The starting design is an antibody Fv set against a plant ubiquitin-like domain-containing protein, or possibly one domain of it. It sits across part of the target's strands and the short helical stretch near the end of the chain.

Target sequence: MRKRLMQAMYIRVKRNKTTYFIQCDPTETTLSIKQKLHSLVDQPPGNQQLILLATTEVVLDDSKTLADQKVENDAVVALTLRKGFVLL

Starting design: VH: EVQLVQSGAEVKKPGESLKISCKGSGYIFVIYFIGWVRQMPGKGLEWMGIIDANDSMTRYSPSFQGQVTISADKSITTAYLQWSSLKASDTAMYYCARLSGDEVRGFDYWGQGTLVTVSS VL: DIVMTQTPLSSPVTLGQPASISCRSSQSLVDSDGDIYVSWLQQRPGQPPRLLIYKASDRFSGVPDRFSGSGAGTDFTLKISRVEAEDVGVYYCMQTKQLPLTFGGGTKVEIK

The predicted pose of the binder on its target:
């Protein structure tokens, strides 16, 4: 069994004036990406919202893979916070 | 430059329907909420409800639940407030305003208002 | 529901003099992260509201530094250090900590 089934990629997660370069795999879920961001932005995944900034602006679904949502290598993804009553 | 542009003033009779609009521009529409606020003549501000521009999840003030419908069409970055049957007591100024997802900034940008006059 | 009680109802002031507006909430507006869910709005005659202060004390973009906010817990204050003619209008506090979102009753600032 070979490790060639893993496909390294990265995405550019932008928040305010900061860009986080996140190494990832197309088969990872959005939730997995949020877990990597947890310590970098000091916010749990439940407070994070990720938006793919492509031809259209698409809010990424926690349970779907990056590939299923057409997130490609070098994609730009905005990070915003959602907490409080908006999480109900 | 963030803008919320509302549809024009309305003069209606009791019992008529109405749908007013709020078009957002200059920002990523789907990451904010749009709230609707009523101001009756000479009175203060009343929160009517909010809508999540991404998935159209809505929450209403108890005072307005069942009285109005809030909706959005994210493909044209527009939110709506509508009545199925207007009453004279609906005569007021109606504002839309943008709310950030973390709620800490409050309503940071406001539309110019839509005056609705309902008279027999 | 969180009740926002604003005083005074009317604040006539002499040009160049300070004004102070109080807002009390029926419940704490501070969350477990220490964020404060209080904002202050200005509504000039014939205009929509505009945001002045958020997080109790942070000035919004383009707001002159003569406007300042303070407070914690349930007691909040908006101050105008030197009132100008353009500051005439009605000021509202607002909470966004929980639904339903609620406003104070408003304070009319006018020149005497």

Numbering is sequential along each chain. Target Phe85 lies among heavy Ile50, heavy Leu99, light Leu99 and light Leu101. Target Arg82 forms a salt bridge with heavy Asp52, while target Lys83 pairs with light Asp33 and Asp35. CDR-H1 rests on the strands and an adjoining loop, and heavy Asp102 in CDR-H3 makes a main-chain hydrogen bond with target Leu81. All structures and binding effects here are computed, not measured.

The first variant changes heavy Tyr32 to Glu and heavy Arg59 to Leu, and is predicted to bind far more weakly than the start. The tyrosine only grazes target Arg82, as the arginine does target Leu88, so lost contacts hardly explain the drop. The variant cannot be placed reliably, leaving its new contacts unknown.

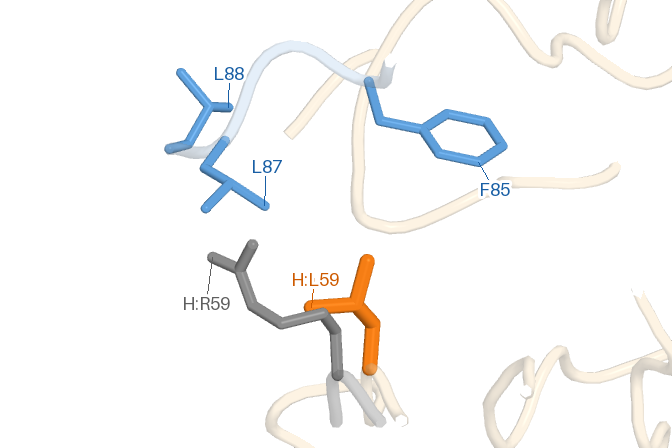
Heavy Arg59 to Leu near target Phe85 and Leu88, with the old side chain gray, the new one orange and target residues blue. Only one of the repeated predictions is pictured each time, with dashes for its possible hydrogen bonds; only those that persist from model to model count as bonds in the text.

Heavy Phe33 to Arg with light Asp33 to Glu is expected to reduce affinity. The phenylalanine lies against target Arg82 and Val86, and the aspartate pairs with target Lys83. The new pose is uncertain, but a positive charge beside target Arg82 is a plausible liability.

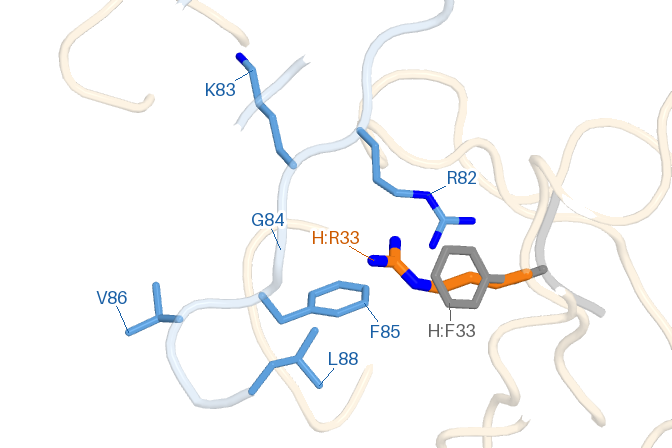
Heavy Phe33 to Arg, with target Arg82, Phe85 and Val86.

Combining heavy Tyr32 to Phe, heavy Gly101 to Met and light Leu101 to Phe is expected to hurt badly. Both heavy positions make only glancing contact, whereas the light leucine presses on target Phe85. A ring there might crowd that residue, though no dependable structure shows it.

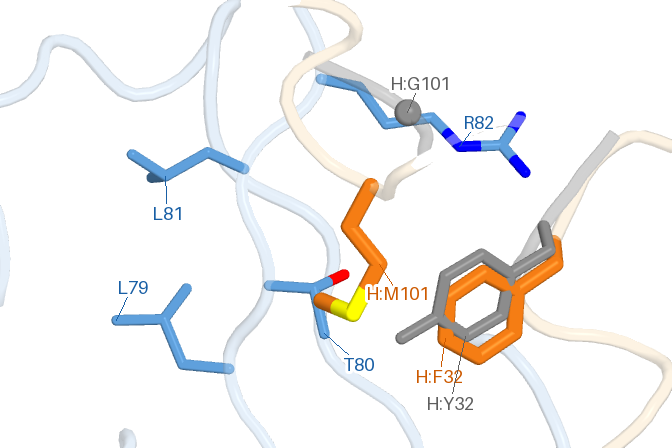
Heavy Gly101 to Met and Tyr32 to Phe, laid onto the earlier pose beside target Leu79 through Arg82.

With heavy Gly101 to Glu and heavy Glu103 to Phe, the variant scores far below the start. In CDR-H3, the glycine skims target Leu81 and Lys83, and the original glutamate has no steady partner. The new geometry is unresolved, and the old contacts do not account for the loss.

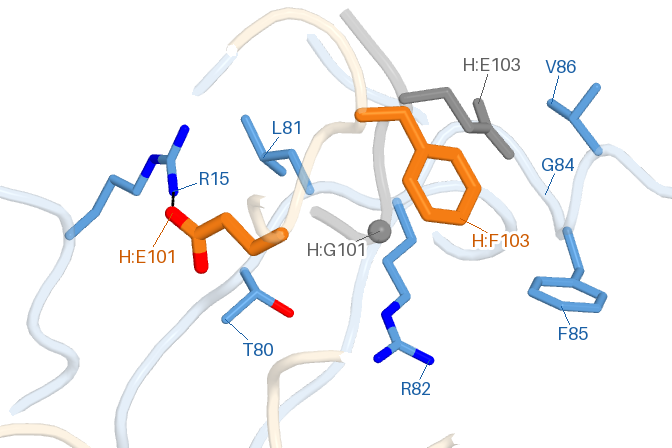
Heavy Gly101 to Glu and Glu103 to Phe, with target Arg15, Leu81 and Phe85.

Heavy Leu99 to Thr, heavy Glu103 to Arg and light Leu99 to Tyr together are expected to hurt. Both leucines flank target Phe85, and more polar replacements may suit its ring less well. Without a trustworthy pose, that remains an inference.

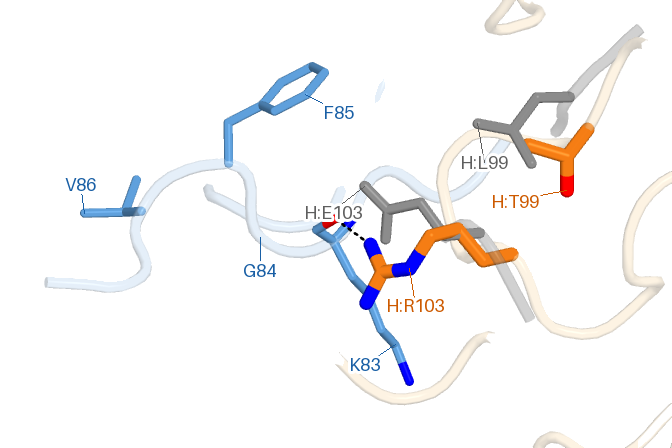
Heavy Glu103 to Arg and Leu99 to Thr, beside target Lys83 through Val86.

A variant carrying heavy Leu99 to Trp, light Asp35 to Trp and light Leu99 to Ile is expected to be a weaker binder. Its placement is unclear, but tryptophan cannot keep the salt bridge to target Lys83, and both leucine substitutions reshape the surface that receives target Phe85.

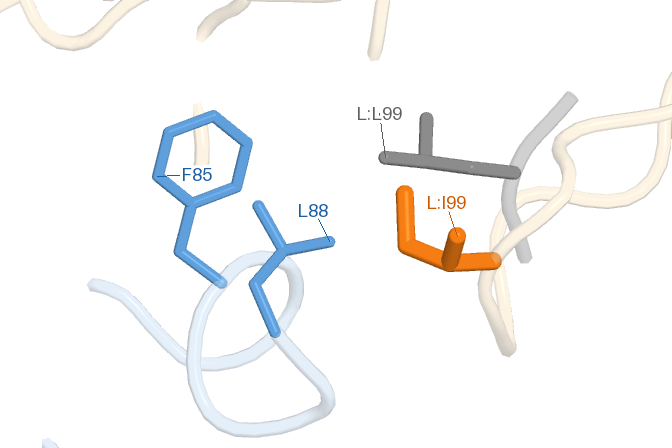
Light Leu99 to Ile, with target Phe85 and Leu88.

Changing heavy Ile28 to His, Ile31 to Leu and Gly101 to Gln is expected to reduce affinity. Heavy Ile28 leans on target Glu57, and heavy Ile31 on target Ile51 and Thr80. The fit of CDR-H1 may suffer, although the new contacts cannot be read with confidence.

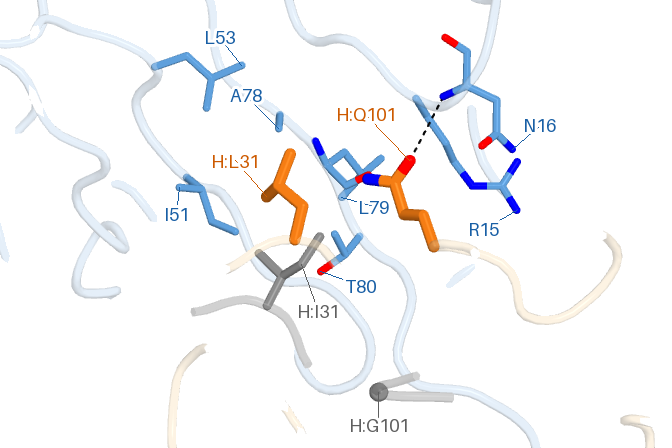
Heavy Ile31 to Leu and Gly101 to Gln, with target Arg15, Ile51 and Thr80.

When heavy Phe29 goes to Asn, Gly101 to Glu and Glu103 to Leu, the Fv is predicted to bind much more weakly. None of the original residues makes substantial target contact, and no convincing pose emerges. A phenylalanine at this point in CDR-H1 usually anchors the loop internally, so the damage could be indirect.

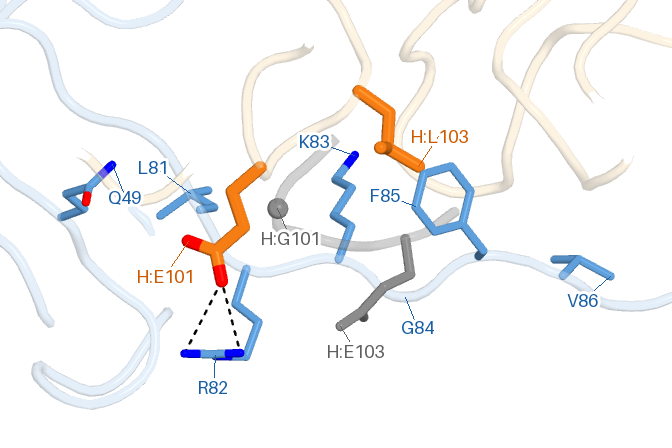
Heavy Gly101 to Glu and Glu103 to Leu, with target Gln49 and Leu81 through Val86.

Heavy Phe29 to Arg, heavy Gly101 to Phe and light Asp35 to Ser give a variant that scores far below the start. It gives up the same probable loop anchor and a salt bridge to target Lys83. With the pose in doubt, the blame cannot be apportioned.

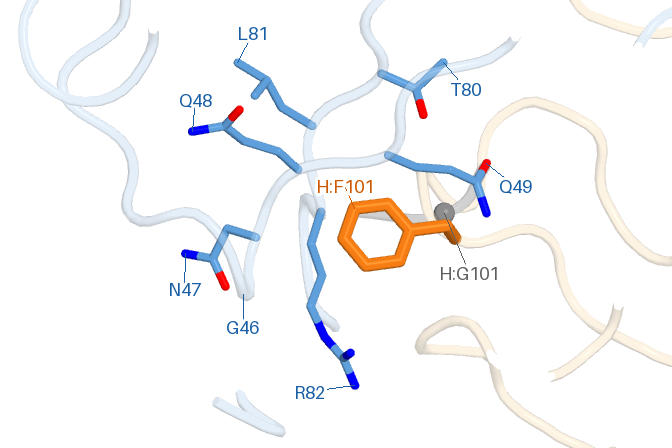
Heavy Gly101 to Phe, with target Gln49, Leu81 and Arg82.

Pairing heavy Asn54 to Phe with heavy Glu103 to Gln is expected to hurt. The asparagine in CDR-H2 sits against target Val59. A phenyl ring suits valine chemically but may be too large here, and the model is too uncertain to say.

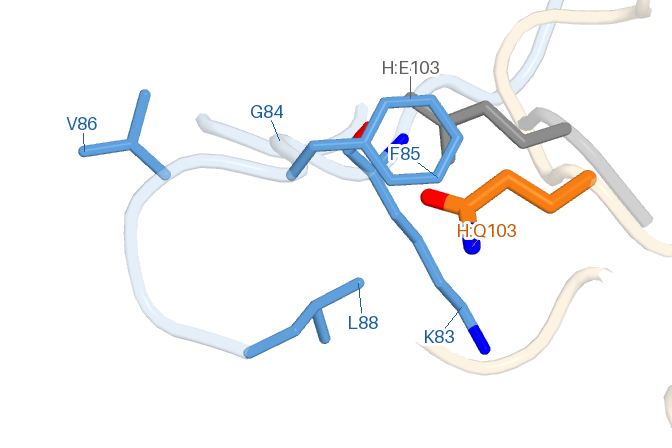
Heavy Glu103 to Gln, with target Lys83, Phe85 and Val86.

Heavy Tyr32 to Thr plus light Asp35 to Glu is expected to reduce affinity sharply. Glutamate keeps the charge facing target Lys83, but its extra length might spoil the pairing. No reliable pose is available, and since every variant replacing heavy Tyr32 falls steeply, that ring may instead matter by supporting its loop.

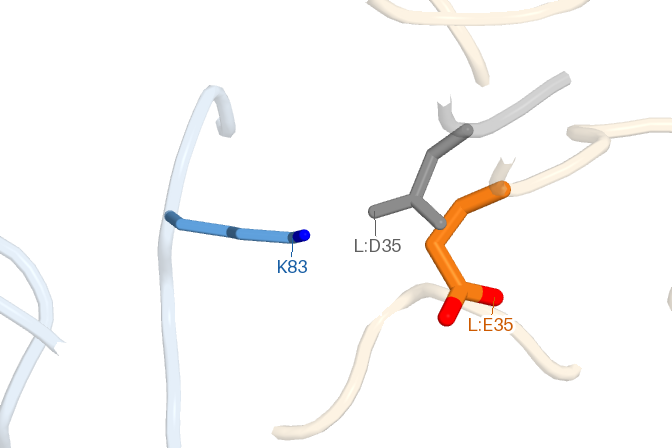
Light Asp35 to Glu, with target Lys83.

With heavy Gly101 to Thr and light Leu99 to Gly, the Fv is predicted to bind more tightly than the start. Where heavy Gly101 only brushed the target, threonine packs against target Val86. Light Gly99 retains little contact with target Phe85, which also leaves heavy Leu99 and meets heavy Trp47 and Arg59. The threonine's added packing is a plausible source of the gain, but it is not isolated. Both substitutions pass into the working design.

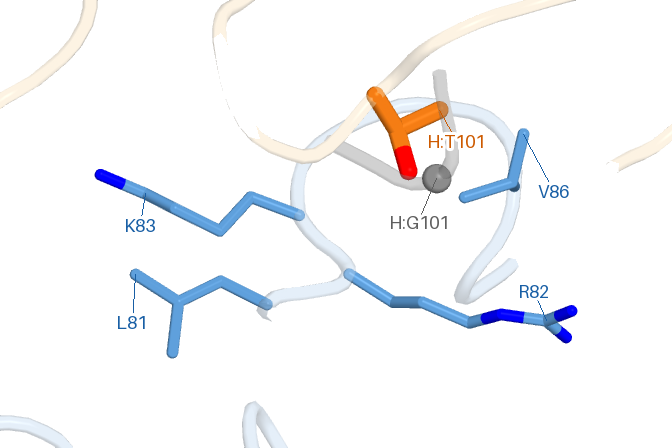
Heavy Gly101 to Thr, with target Leu81, Lys83 and Val86.

On that background, heavy Glu103 to Lys, light Asp35 to Ile and light Leu101 to Asp are expected to hurt severely. The glutamate merely grazes target Asn16, but the light substitutions remove a partner of target Lys83 and put a charge where leucine meets target Phe85. Both look costly, though the resulting arrangement is undetermined.

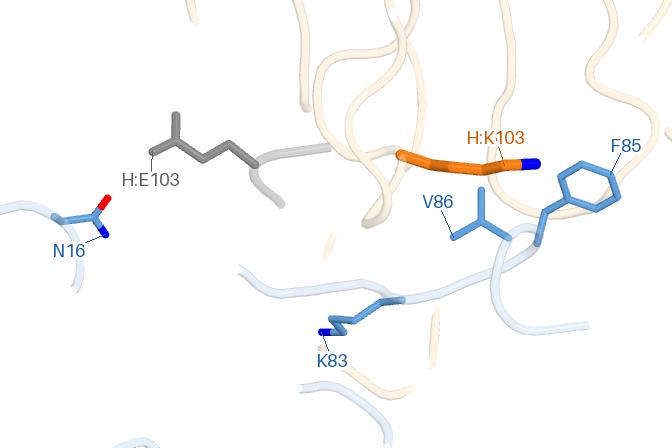
Heavy Glu103 to Lys, laid onto the earlier pose with target Asn16, Lys83 and Phe85.

Heavy Ile31 to Met with heavy Glu103 to Phe scores far below the working design. There the isoleucine rests on target Gln49 and Ile51, with a backbone hydrogen bond to target Arg82. Flexible methionine may fill that spot less well, but the variant has no credible pose to confirm it.

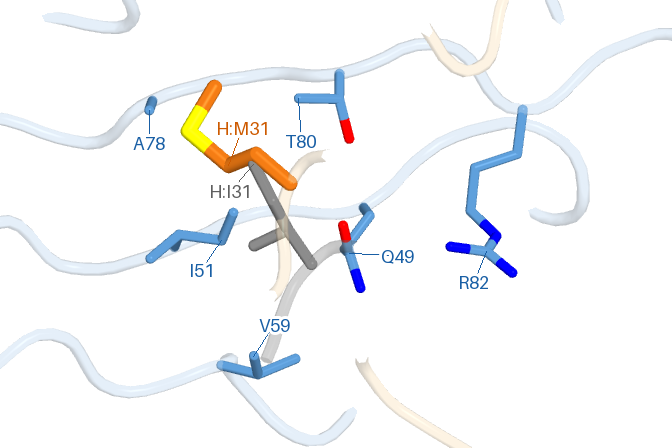
Heavy Ile31 to Met, with target Gln49, Ile51 and Arg82.

Heavy Met57 to Arg, heavy Ser100 to Asp and light Gly99 back to Leu are together expected to enhance affinity. Target Phe85 again packs against Leu99 of both chains, leaving heavy Trp47 and Arg59, while heavy Ile31 loses its contact with target Gln49. Heavy Arg57 just reaches target Leu88, where methionine had no steady contact, and heavy position 100 has none before or after. Restored hydrophobic cover of the ring is the simplest reading, though the new charges may contribute. All three substitutions enter the working design.

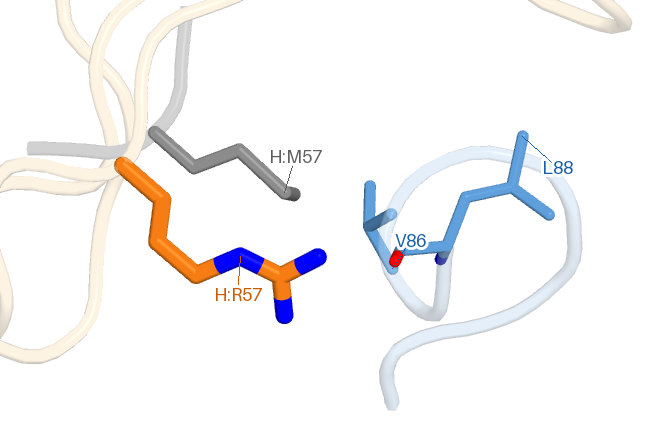
Heavy Met57 to Arg, with target Val86 and Leu88.

The variant with heavy Val30 to Ser, Ile31 to His and Asp102 to Ser is expected to be a much weaker binder. In the working design, the valine and isoleucine cover target Val59 and Ile51. The aspartate forms a salt bridge with target Arg15, touches target Thr80 and hydrogen-bonds to the backbone of target Leu81. The new pose is unreliable, but losing both nonpolar packing and a charge pair is a likely cause.

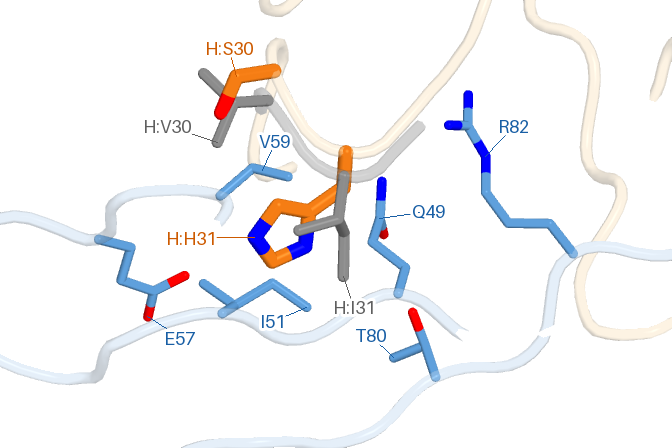
Heavy Ile31 to His and Val30 to Ser, with target Ile51, Val59 and Arg82.

Heavy Thr101 to Leu with light Lys97 to Leu scores about level with the working design. Heavy position 101 trades the threonine's current hydrogen bond to the backbone of target Leu81 for packing on target Phe85, and the two may roughly cancel. Light position 97 stays at the fringe of that ring. Neither substitution is kept.

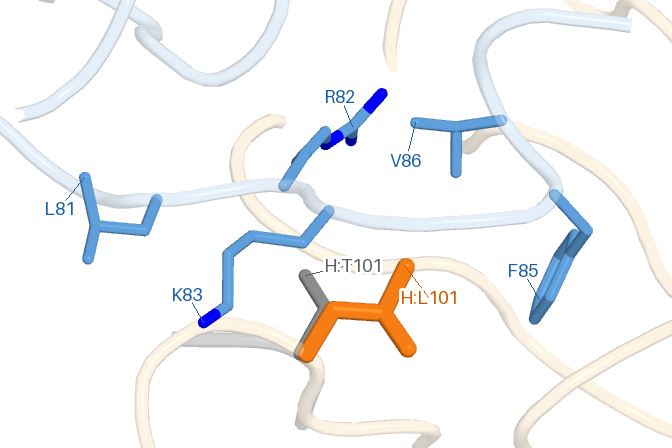
Heavy Thr101 to Leu, with target Leu81, Phe85 and Val86.

The best design therefore differs from the start by heavy Met57 to Arg, Ser100 to Asp and Gly101 to Thr, with the light chain unchanged. It is predicted to bind far more tightly than the start, and its interface is modelled with moderate confidence.

Final design: VH: EVQLVQSGAEVKKPGESLKISCKGSGYIFVIYFIGWVRQMPGKGLEWMGIIDANDSRTRYSPSFQGQVTISADKSITTAYLQWSSLKASDTAMYYCARLDTDEVRGFDYWGQGTLVTVSS VL: DIVMTQTPLSSPVTLGQPASISCRSSQSLVDSDGDIYVSWLQQRPGQPPRLLIYKASDRFSGVPDRFSGSGAGTDFTLKISRVEAEDVGVYYCMQTKQLPLTFGGGTKVEIK

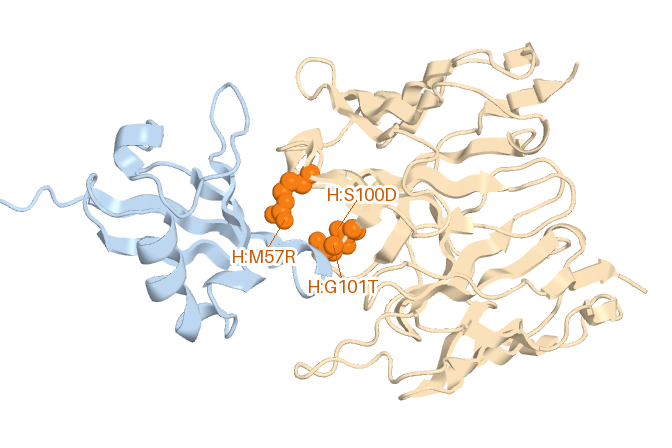
The whole final complex, with the target pale blue, the binder pale orange and side chains that differ from the start as orange spheres.

The predictions favor a binder that surrounds target Phe85 with aliphatic side chains: heavy Ile50 and Leu99, and light Leu99 and Leu101. They favor aspartates opposite the target's basic residues, with heavy Asp52 at Arg82, heavy Asp102 at Arg15, and light Asp31, Asp33 and Asp35 around Lys83. Nonpolar heavy Ile28, Val30, Ile31 and Phe33 supply the CDR-H1 packing, alongside the compact heavy Asn54. At heavy position 101, threonine offers a hydrogen bond to the target backbone, and leucine appears tolerated. Heavy Arg57 and Asp100 belong to the favored combination, though their separate roles are unknown.

The predictions disfavor variants that put charged or bulky aromatic residues in place of the leucines around target Phe85, disturb the aspartates facing its basic residues, or alter CDR-H1. Variants replacing heavy Glu103 also consistently score lower, for reasons the contacts do not reveal. Because every variant combines substitutions, these cautions are firmer as patterns than as verdicts on single residues.